Q: What surface does this small helical binder cover on its target, a nucleotidyltransferase domain-containing protein from Chitinophagaceae?

Target: MAPVVENNIEKIIEACKLMQVKSLHVFGSAARGNDFSSESDIDFLYSMEIDEQGLTKGNFDYFDLLWKLEEITGRKVDLVADKKIRNKYFAESIASDKVKVYEA

Starting binder: LSKEIFKYIRKKLNQYLQLLLQEDDDDLYDELEDLISAFKRYAEQGGSIDDDTLKKIFKKMKKFEVKLEKKQ

Structure prediction before any mutation:
Amino acid sequence: MAPVVENNIEKIIEACKLMQVKSLHVFGSAARGNDFSSESDIDFLYSMEIDEQGLTKGNFDYFDLLWKLEEITGRKVDLVADKKIRNKYFAESIASDKVKVYEA
Amino acid sequence: LSKEIFKYIRKKLNQYLQLLLQEDDDDLYDELEDLISAFKRYAEQGGSIDDDTLKKIFKKMKKFEVKLEKKQ
Repeated sequence: MAPVVENNIEKIIEACKLMQVKSLHVFGSAARGNDFSSESDIDFLYSMEIDEQGLTKGNFDYFDLLWKLEEITGRKVDLVADKKIRNKYFAESIASDKVKVYEA
Repeated sequence: LSKEIFKYIRKKLNQYLQLLLQEDDDDLYDELEDLISAFKRYAEQGGSIDDDTLKKIFKKMKKFEVKLEKKQ
């Protein structure tokens, strides 16, 4: 896991708790750490608890989470929803390299 | 005025994302990501609000909404 994520992990966890995120993983180069550069974006995979109507809980705002993660890390962030992905090569790549940051 | 349109688009994009979390449609999700990216770029330009750019995003969003409603 890249130092930029590791060194800020408590702030990232706090943001996830405040926004009621169900899970957050890092994937891609930031998860692997050995091909992460100063030019690399940080790839996060998030999930939300879904109510009986199929909606996320309460006050979740994708842009609040996105911009908070960018503020905490000082990096551009790609924030991807954890949903069923039809492209199995992309799904398998994420599954093989993702690293858990937070789970409620 | 433009501030109200901005808030509306942000709210709608969040609603669309929530709905697509239930669906296995990568093409719709990719289209939503393009809309989110356009809105993100607009928002990050230091509060420079261009009515034409915002109107274009709104128009694309409404077209996306029609596609989403047909899938429901």

A: Its first two helices cover a target helix bearing Tyr62, Phe63, Leu66 and Trp67, with acidic residues alongside, and reach a basic loop running from Lys83 to Arg86. Every structure and binding outcome here is computed, not measured.

Q: Binder Lys40 touches target Leu66, Glu70 and the Val77 backbone. What does K40R do?

A: Expected affinity is unchanged. Arginine keeps the same packing, salt bridge and hydrogen bond, so the two cations seem interchangeable.

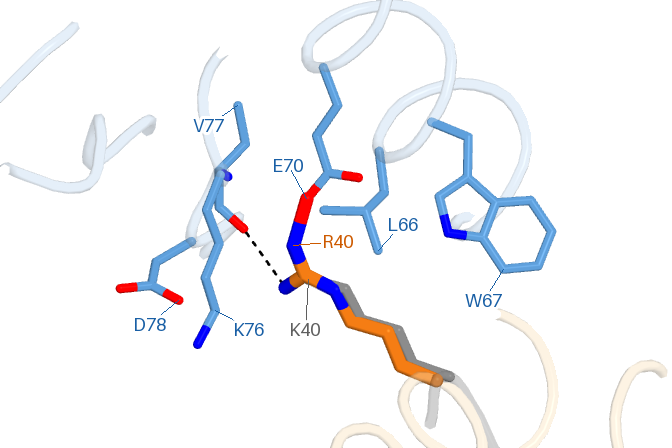
K40R near target Leu66, Glu70 and Val77, with the old side chain gray, the new orange and target residues blue. Throughout, dashed lines are the polar contacts of just the one model drawn; the discussion ignores those that don't recur across predictions.

Q: What about R10M, L17M, Q22E and K40L? The original residues contact target Asp61, Phe63 and Asp64; Tyr62; Gly54; and Leu66, Glu70 and Val77, respectively.

A: These are expected to reduce affinity sharply, and no reliable complex emerges. Removing two cations facing acidic residues may contribute, but no mutation is isolated.

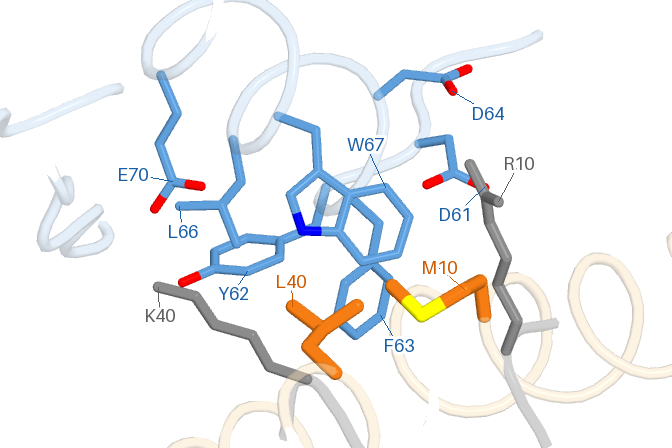
K40L and R10M overlaid on the earlier pose, near target Asp61, Asp64 and Glu70.

Q: Binder Leu21 only grazes target Ile50, Thr56, Ala81 and Lys83. How does L21Y fare?

A: It is expected to enhance affinity, becoming the best design so far. Tyrosine packs against all four plus target Met48, and hydrogen-bonds to Asp82 and the Met48 backbone. The larger ring probably fills space leucine leaves empty.

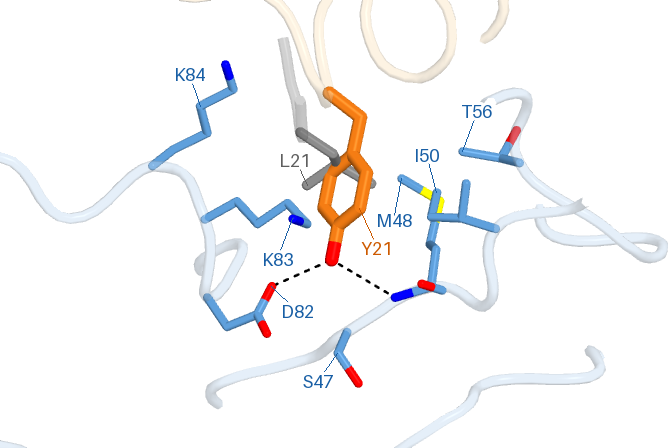
L21Y among target Met48, Ile50, Asp82 and Lys83.

Q: Next come Q18A, K40R and L68I. Binder Gln18 hydrogen-bonds to target Thr56 and Phe60, Lys40 now touches only Leu66, and Leu68 has no steady partner.

A: Predicted affinity holds level. Alanine gives up those bonds, arginine reaches target Glu70 and Val77, and isoleucine makes no lasting contact. Losses and gains may cancel.

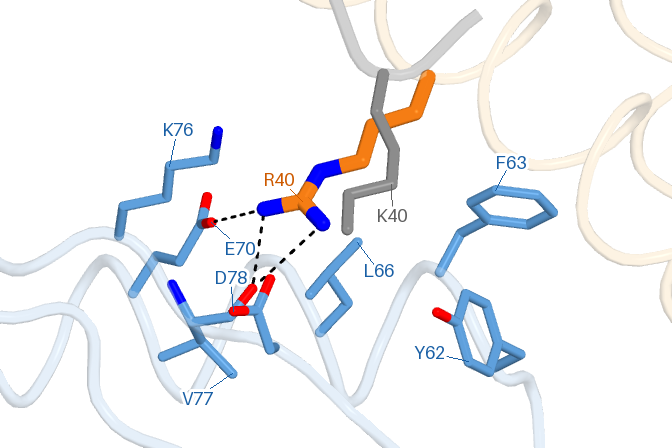
K40R near target Leu66, Glu70 and Val77.

Q: And K40R alone on the Tyr21 design, replacing the lysine against target Leu66?

A: No real shift in affinity is expected. Arginine forms salt bridges with target Glu70 and Asp78, while binder Gln18 loses target Thr56, perhaps offsetting them.

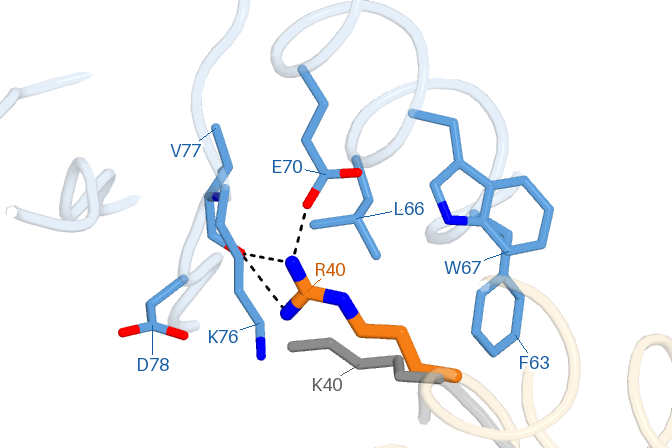
K40R near target Glu70, Lys76 and Asp78.

Q: Suppose R10Q and A43G accompany K40R. Binder Arg10 pairs with target Asp61 and Asp64 and touches Phe63 and Trp67; Ala43 touches Trp67, and Lys40 Leu66.

A: Expected affinity stays similar. Glutamine hydrogen-bonds to both aspartates and arginine reaches target Glu70, but glycine loses Trp67, which could mask a gain.

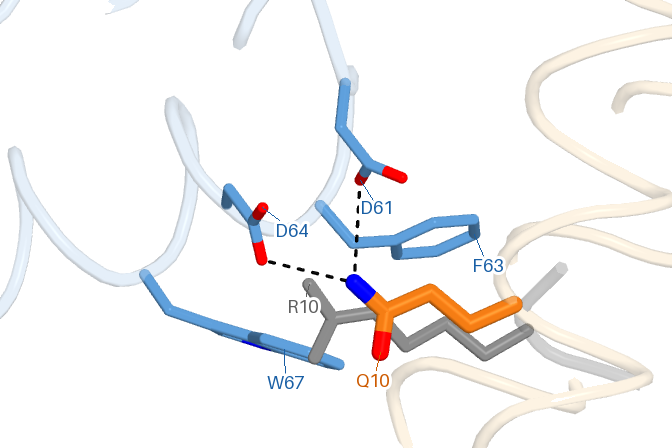
R10Q beside target Asp61, Phe63, Asp64 and Trp67.

Q: Binder Tyr29 rests against target Lys84. What follows from Y29Q?

A: Affinity is predicted to stay put. Glutamine hydrogen-bonds to target Lys83 instead, apparently an even trade.

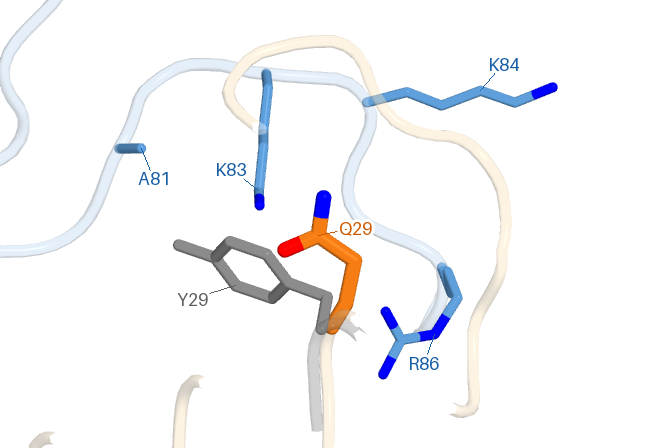
Y29Q near target Lys83 and Lys84.

Q: What does R10Q do alone, giving up the salt bridges to target Asp61 and Asp64?

A: It is expected to enhance affinity and is carried forward. Glutamine hydrogen-bonds to both and still packs against target Phe63 and Trp67, while binder Phe6 gains contact with Trp67. A smaller, neutral side chain may let the helix settle better.

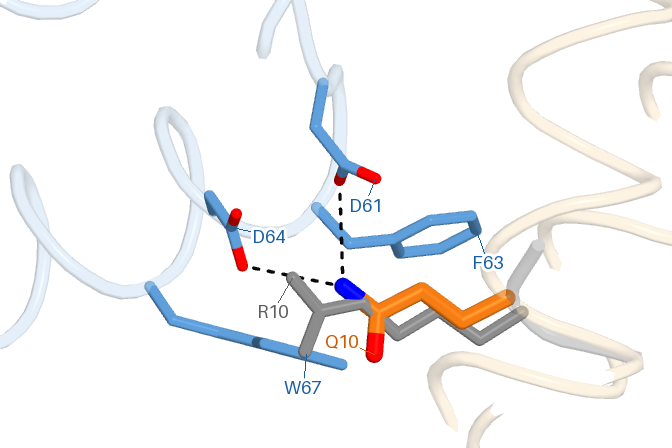
R10Q with target Asp61, Phe63, Asp64 and Trp67.

Q: Binder Leu13 lies against target Phe63. How about L13V?

A: Expected affinity falls steeply. Valine still touches Phe63, so the contacts explain little, though binder Tyr21 loses target Asp82 and Lys83. Being shorter and less suited to helices, valine may disturb the fit.

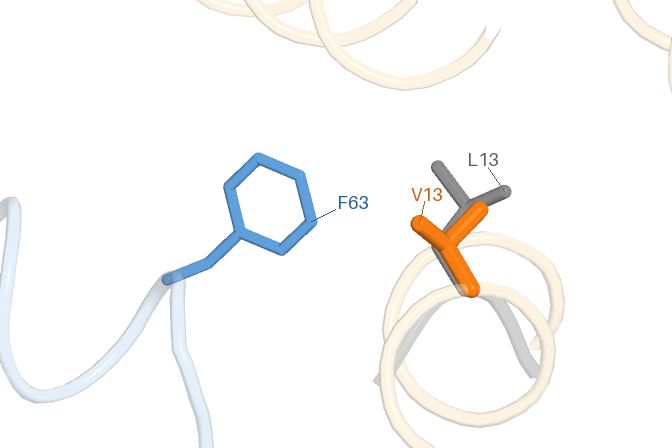
L13V beside target Phe63.

Q: Consider L13K, L20V and K40E. Binder Leu13 touches target Phe63, Leu20's backbone bonds to Lys84, and Lys40 touches Phe63 and Leu66.

A: A large reduction in affinity is expected, with no dependable binding mode. Charge against Phe63, or an acid near target Glu70, could be responsible.

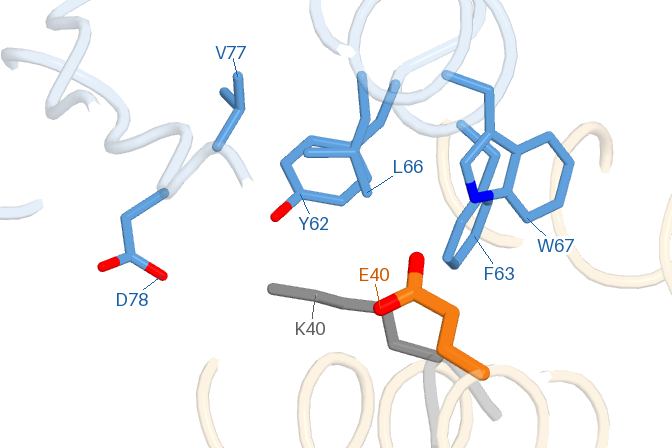
K40E superimposed on the earlier pose, near target Phe63, Leu66 and Asp78.

Q: What of N14H, Q18Y, Y29Q and K40I? Binder Asn14 bonds to the target Phe60 and Tyr62 backbones, Gln18 to Thr56 and Phe60; Tyr29 touches Lys84, and Lys40 Phe63 and Leu66.

A: These are expected to reduce affinity greatly, leaving the placement uncertain. Y29Q is tolerated alone, so suspicion falls on the others, perhaps on rings crowding the target backbone.

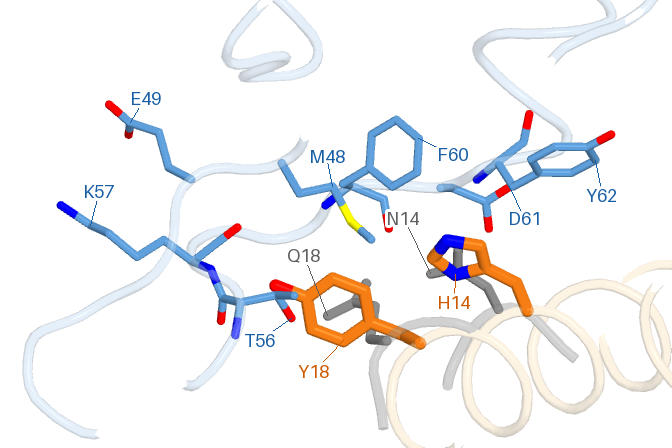
Q18Y and N14H laid onto the earlier pose, near target Thr56, Phe60 and Tyr62.

Q: Binder Glu44 pairs with target Lys76 but sits near Glu70. What does E44S change?

A: Little, in predicted affinity. Serine has no steady partner, so attraction and repulsion probably vanish together.

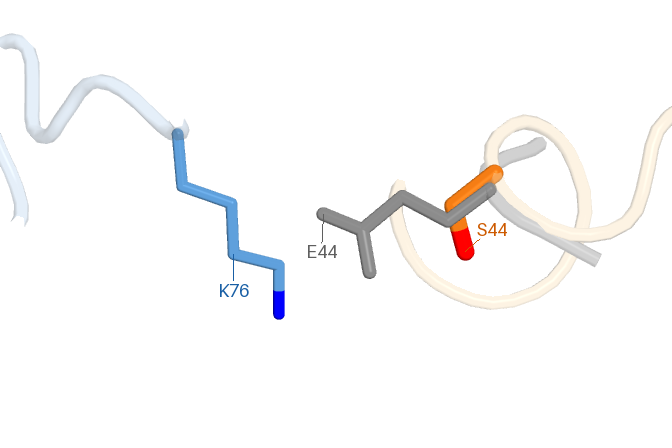
E44S near target Lys76.

Q: With Gln10 present, binder Lys40 touches target Phe63 and Leu66. Does K40R matter here?

A: Expected affinity is about the same. Arginine adds bonds to target Glu70 and Val77, which may barely repay the cost of shedding water.

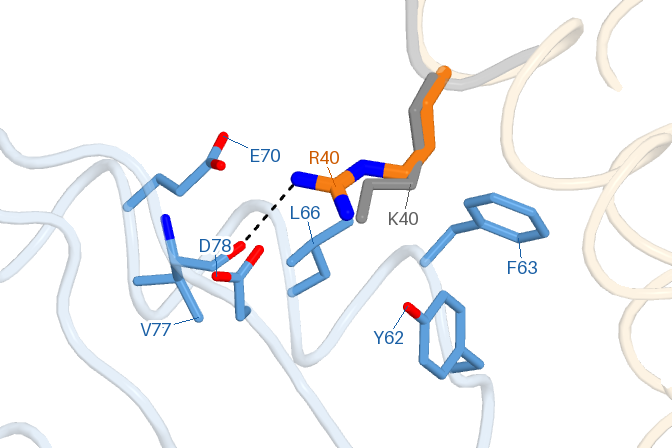
K40R near target Phe63, Leu66, Glu70 and Val77.

Q: Take Q18A, E23S and D26F. Binder Gln18 bonds to target Thr56 and Phe60, Glu23's backbone to Lys84, and Asp26 pairs with Arg86.

A: The trio is expected to enhance affinity and becomes the best design so far. Alanine merely brushes the target, serine's backbone bonds to Lys83, and phenylalanine spreads over Lys84, Ile85 and Arg86. Binder Asp27 picks up a salt bridge to Arg86. Adding packing while keeping charge pairing may help, though credit cannot be divided.

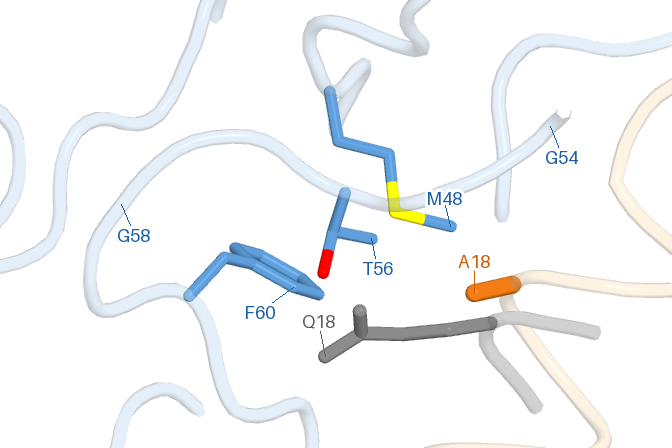
Q18A near target Met48, Thr56 and Phe60.

Q: And N14D, D30V and E44M? Binder Asn14 contacts target Phe60, Asp61 and Tyr62, while Asp30 pairs with Arg86 and Glu44 with Lys76.

A: Affinity is expected to drop substantially. The new aspartate faces target Asp61, valine loses Arg86, and methionine only packs against Lys76. Repulsion plus lost salt bridges is a plausible cause.

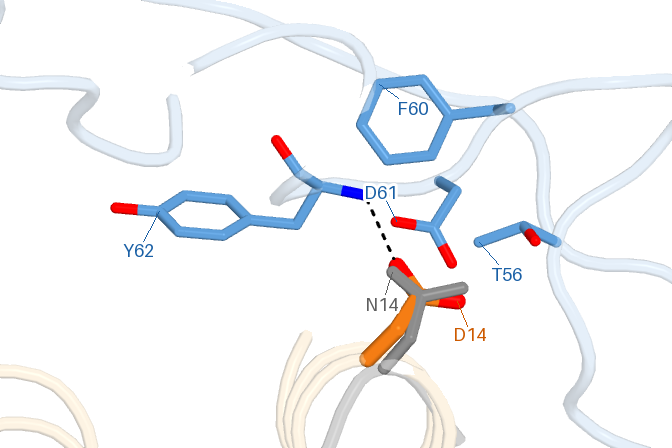
N14D beside target Phe60, Asp61 and Tyr62.

Q: How do L19I, D34G, I36M and K40R fare? Binder Leu19 skims target Gly54, Asp34 has no steady partner, Ile36 touches Tyr62 and Phe63, and Lys40 Phe63 and Leu66.

A: They are expected to enhance affinity, and all are kept. Methionine lies against the same two rings, arginine bonds to target Glu70 and Val77, and the other two make no lasting contact. Since K40R alone changes little, flexible methionine may fit the rings better, but that is not isolated.

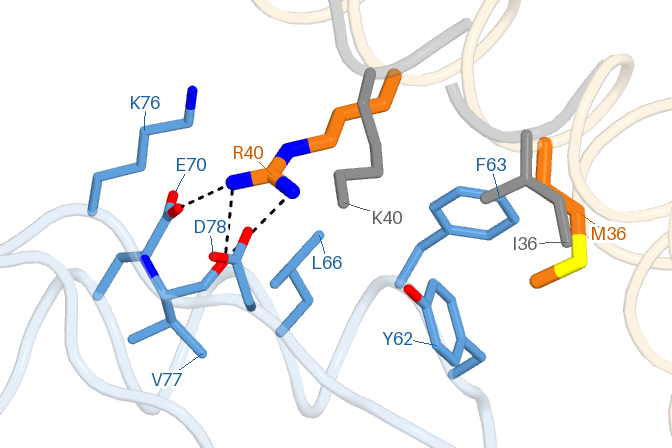
K40R and I36M near target Tyr62, Phe63 and Glu70.

Q: Now Y8F, Q22D and A43G. Binder Tyr8 has no steady partner, Gln22 touches target Ile50, and Ala43 Trp67.

A: This set is expected to reduce affinity. Phenylalanine likewise has no partner, aspartate puts charge against hydrophobic Ile50, and glycine scarcely reaches Trp67. Either of the last two could contribute.

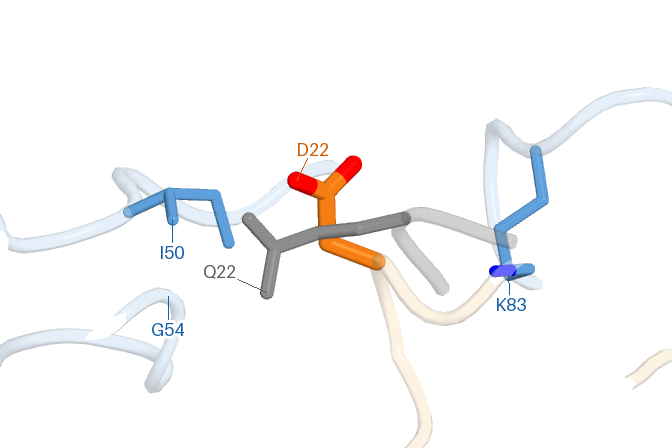
Q22D near target Ile50, Gly54 and Lys83.

Q: Binder Phe26 covers target Lys84, Ile85 and Arg86. What happens with F26R?

A: Lower affinity is expected. Arginine touches only Arg86, so lost packing and like-charge repulsion probably both count.

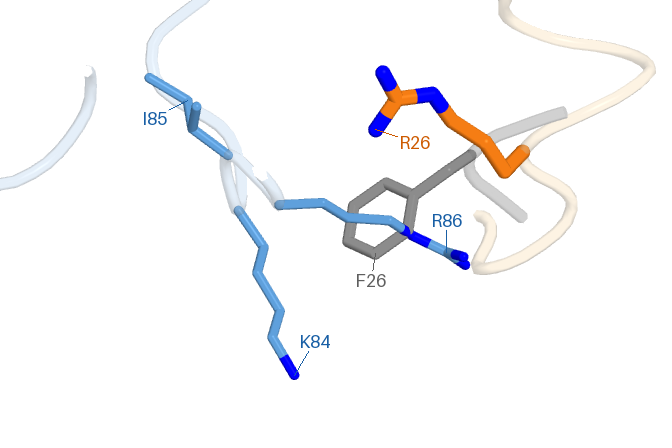
F26R beside target Lys84, Ile85 and Arg86.

Q: What about D30Y, A43M and E44Q? Binder Asp30 pairs with target Arg86, Ala43 touches Trp67, and Glu44 sits near Glu70.

A: Together they are expected to reduce affinity. Tyrosine packs against Arg86, methionine against Trp67, and glutamine grazes target Lys76. The lost salt bridge may matter, as may binder Phe26 slipping off target Ile85.

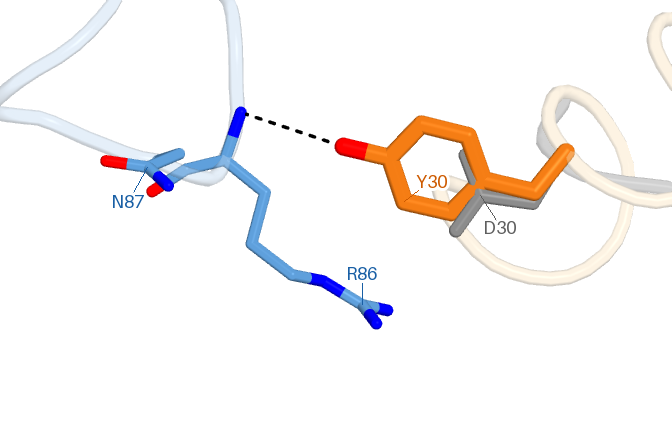
D30Y near target Arg86 and Asn87.

Q: Which design is best overall?

A: The one carrying R10Q, L19I, L21Y, E23S, Q18A, D26F, D34G, I36M and K40R, with a confidently modelled interface and far higher expected affinity than the start.

Final binder: LSKEIFKYIQKKLNQYLAILYQSDDFDLYDELEGLMSAFRRYAEQGGSIDDDTLKKIFKKMKKFEVKLEKKQ

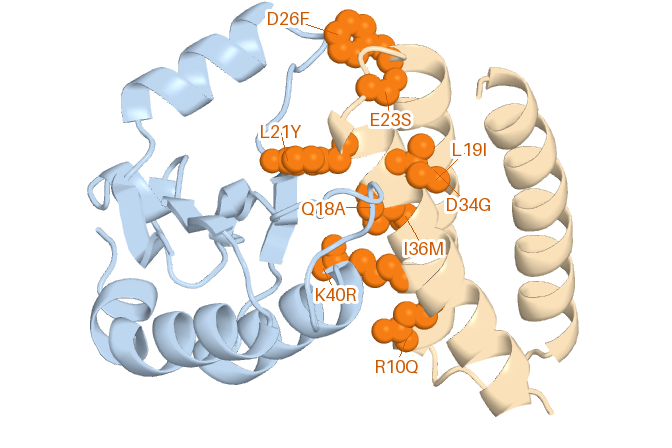
The final complex, with the target pale blue, the binder pale orange and side chains differing from the start as orange spheres.

Q: What does this target want from a binder?

A: The predictions favor hydrophobic cover for target Tyr62 and Phe63 from binder Leu13, Leu17, Met36 and Phe39, edged by neutral hydrogen-bonding Gln10 and Asn14 near target Asp61. They favor tyrosine at binder position 21, between target Met48 and Lys83, and phenylalanine at 26 over the basic loop, with binder Asp27 and Asp30 pairing with target Arg86. Binder position 40 takes lysine or arginine, while 29 and 44 tolerate the polar replacements tried alone.

They disfavor shortening binder Leu13 to valine and placing arginine at 26. Less certainly, since these appear only in combinations, they argue against an acid at binder position 14, losing the positive charge at 40, and replacing Asp30.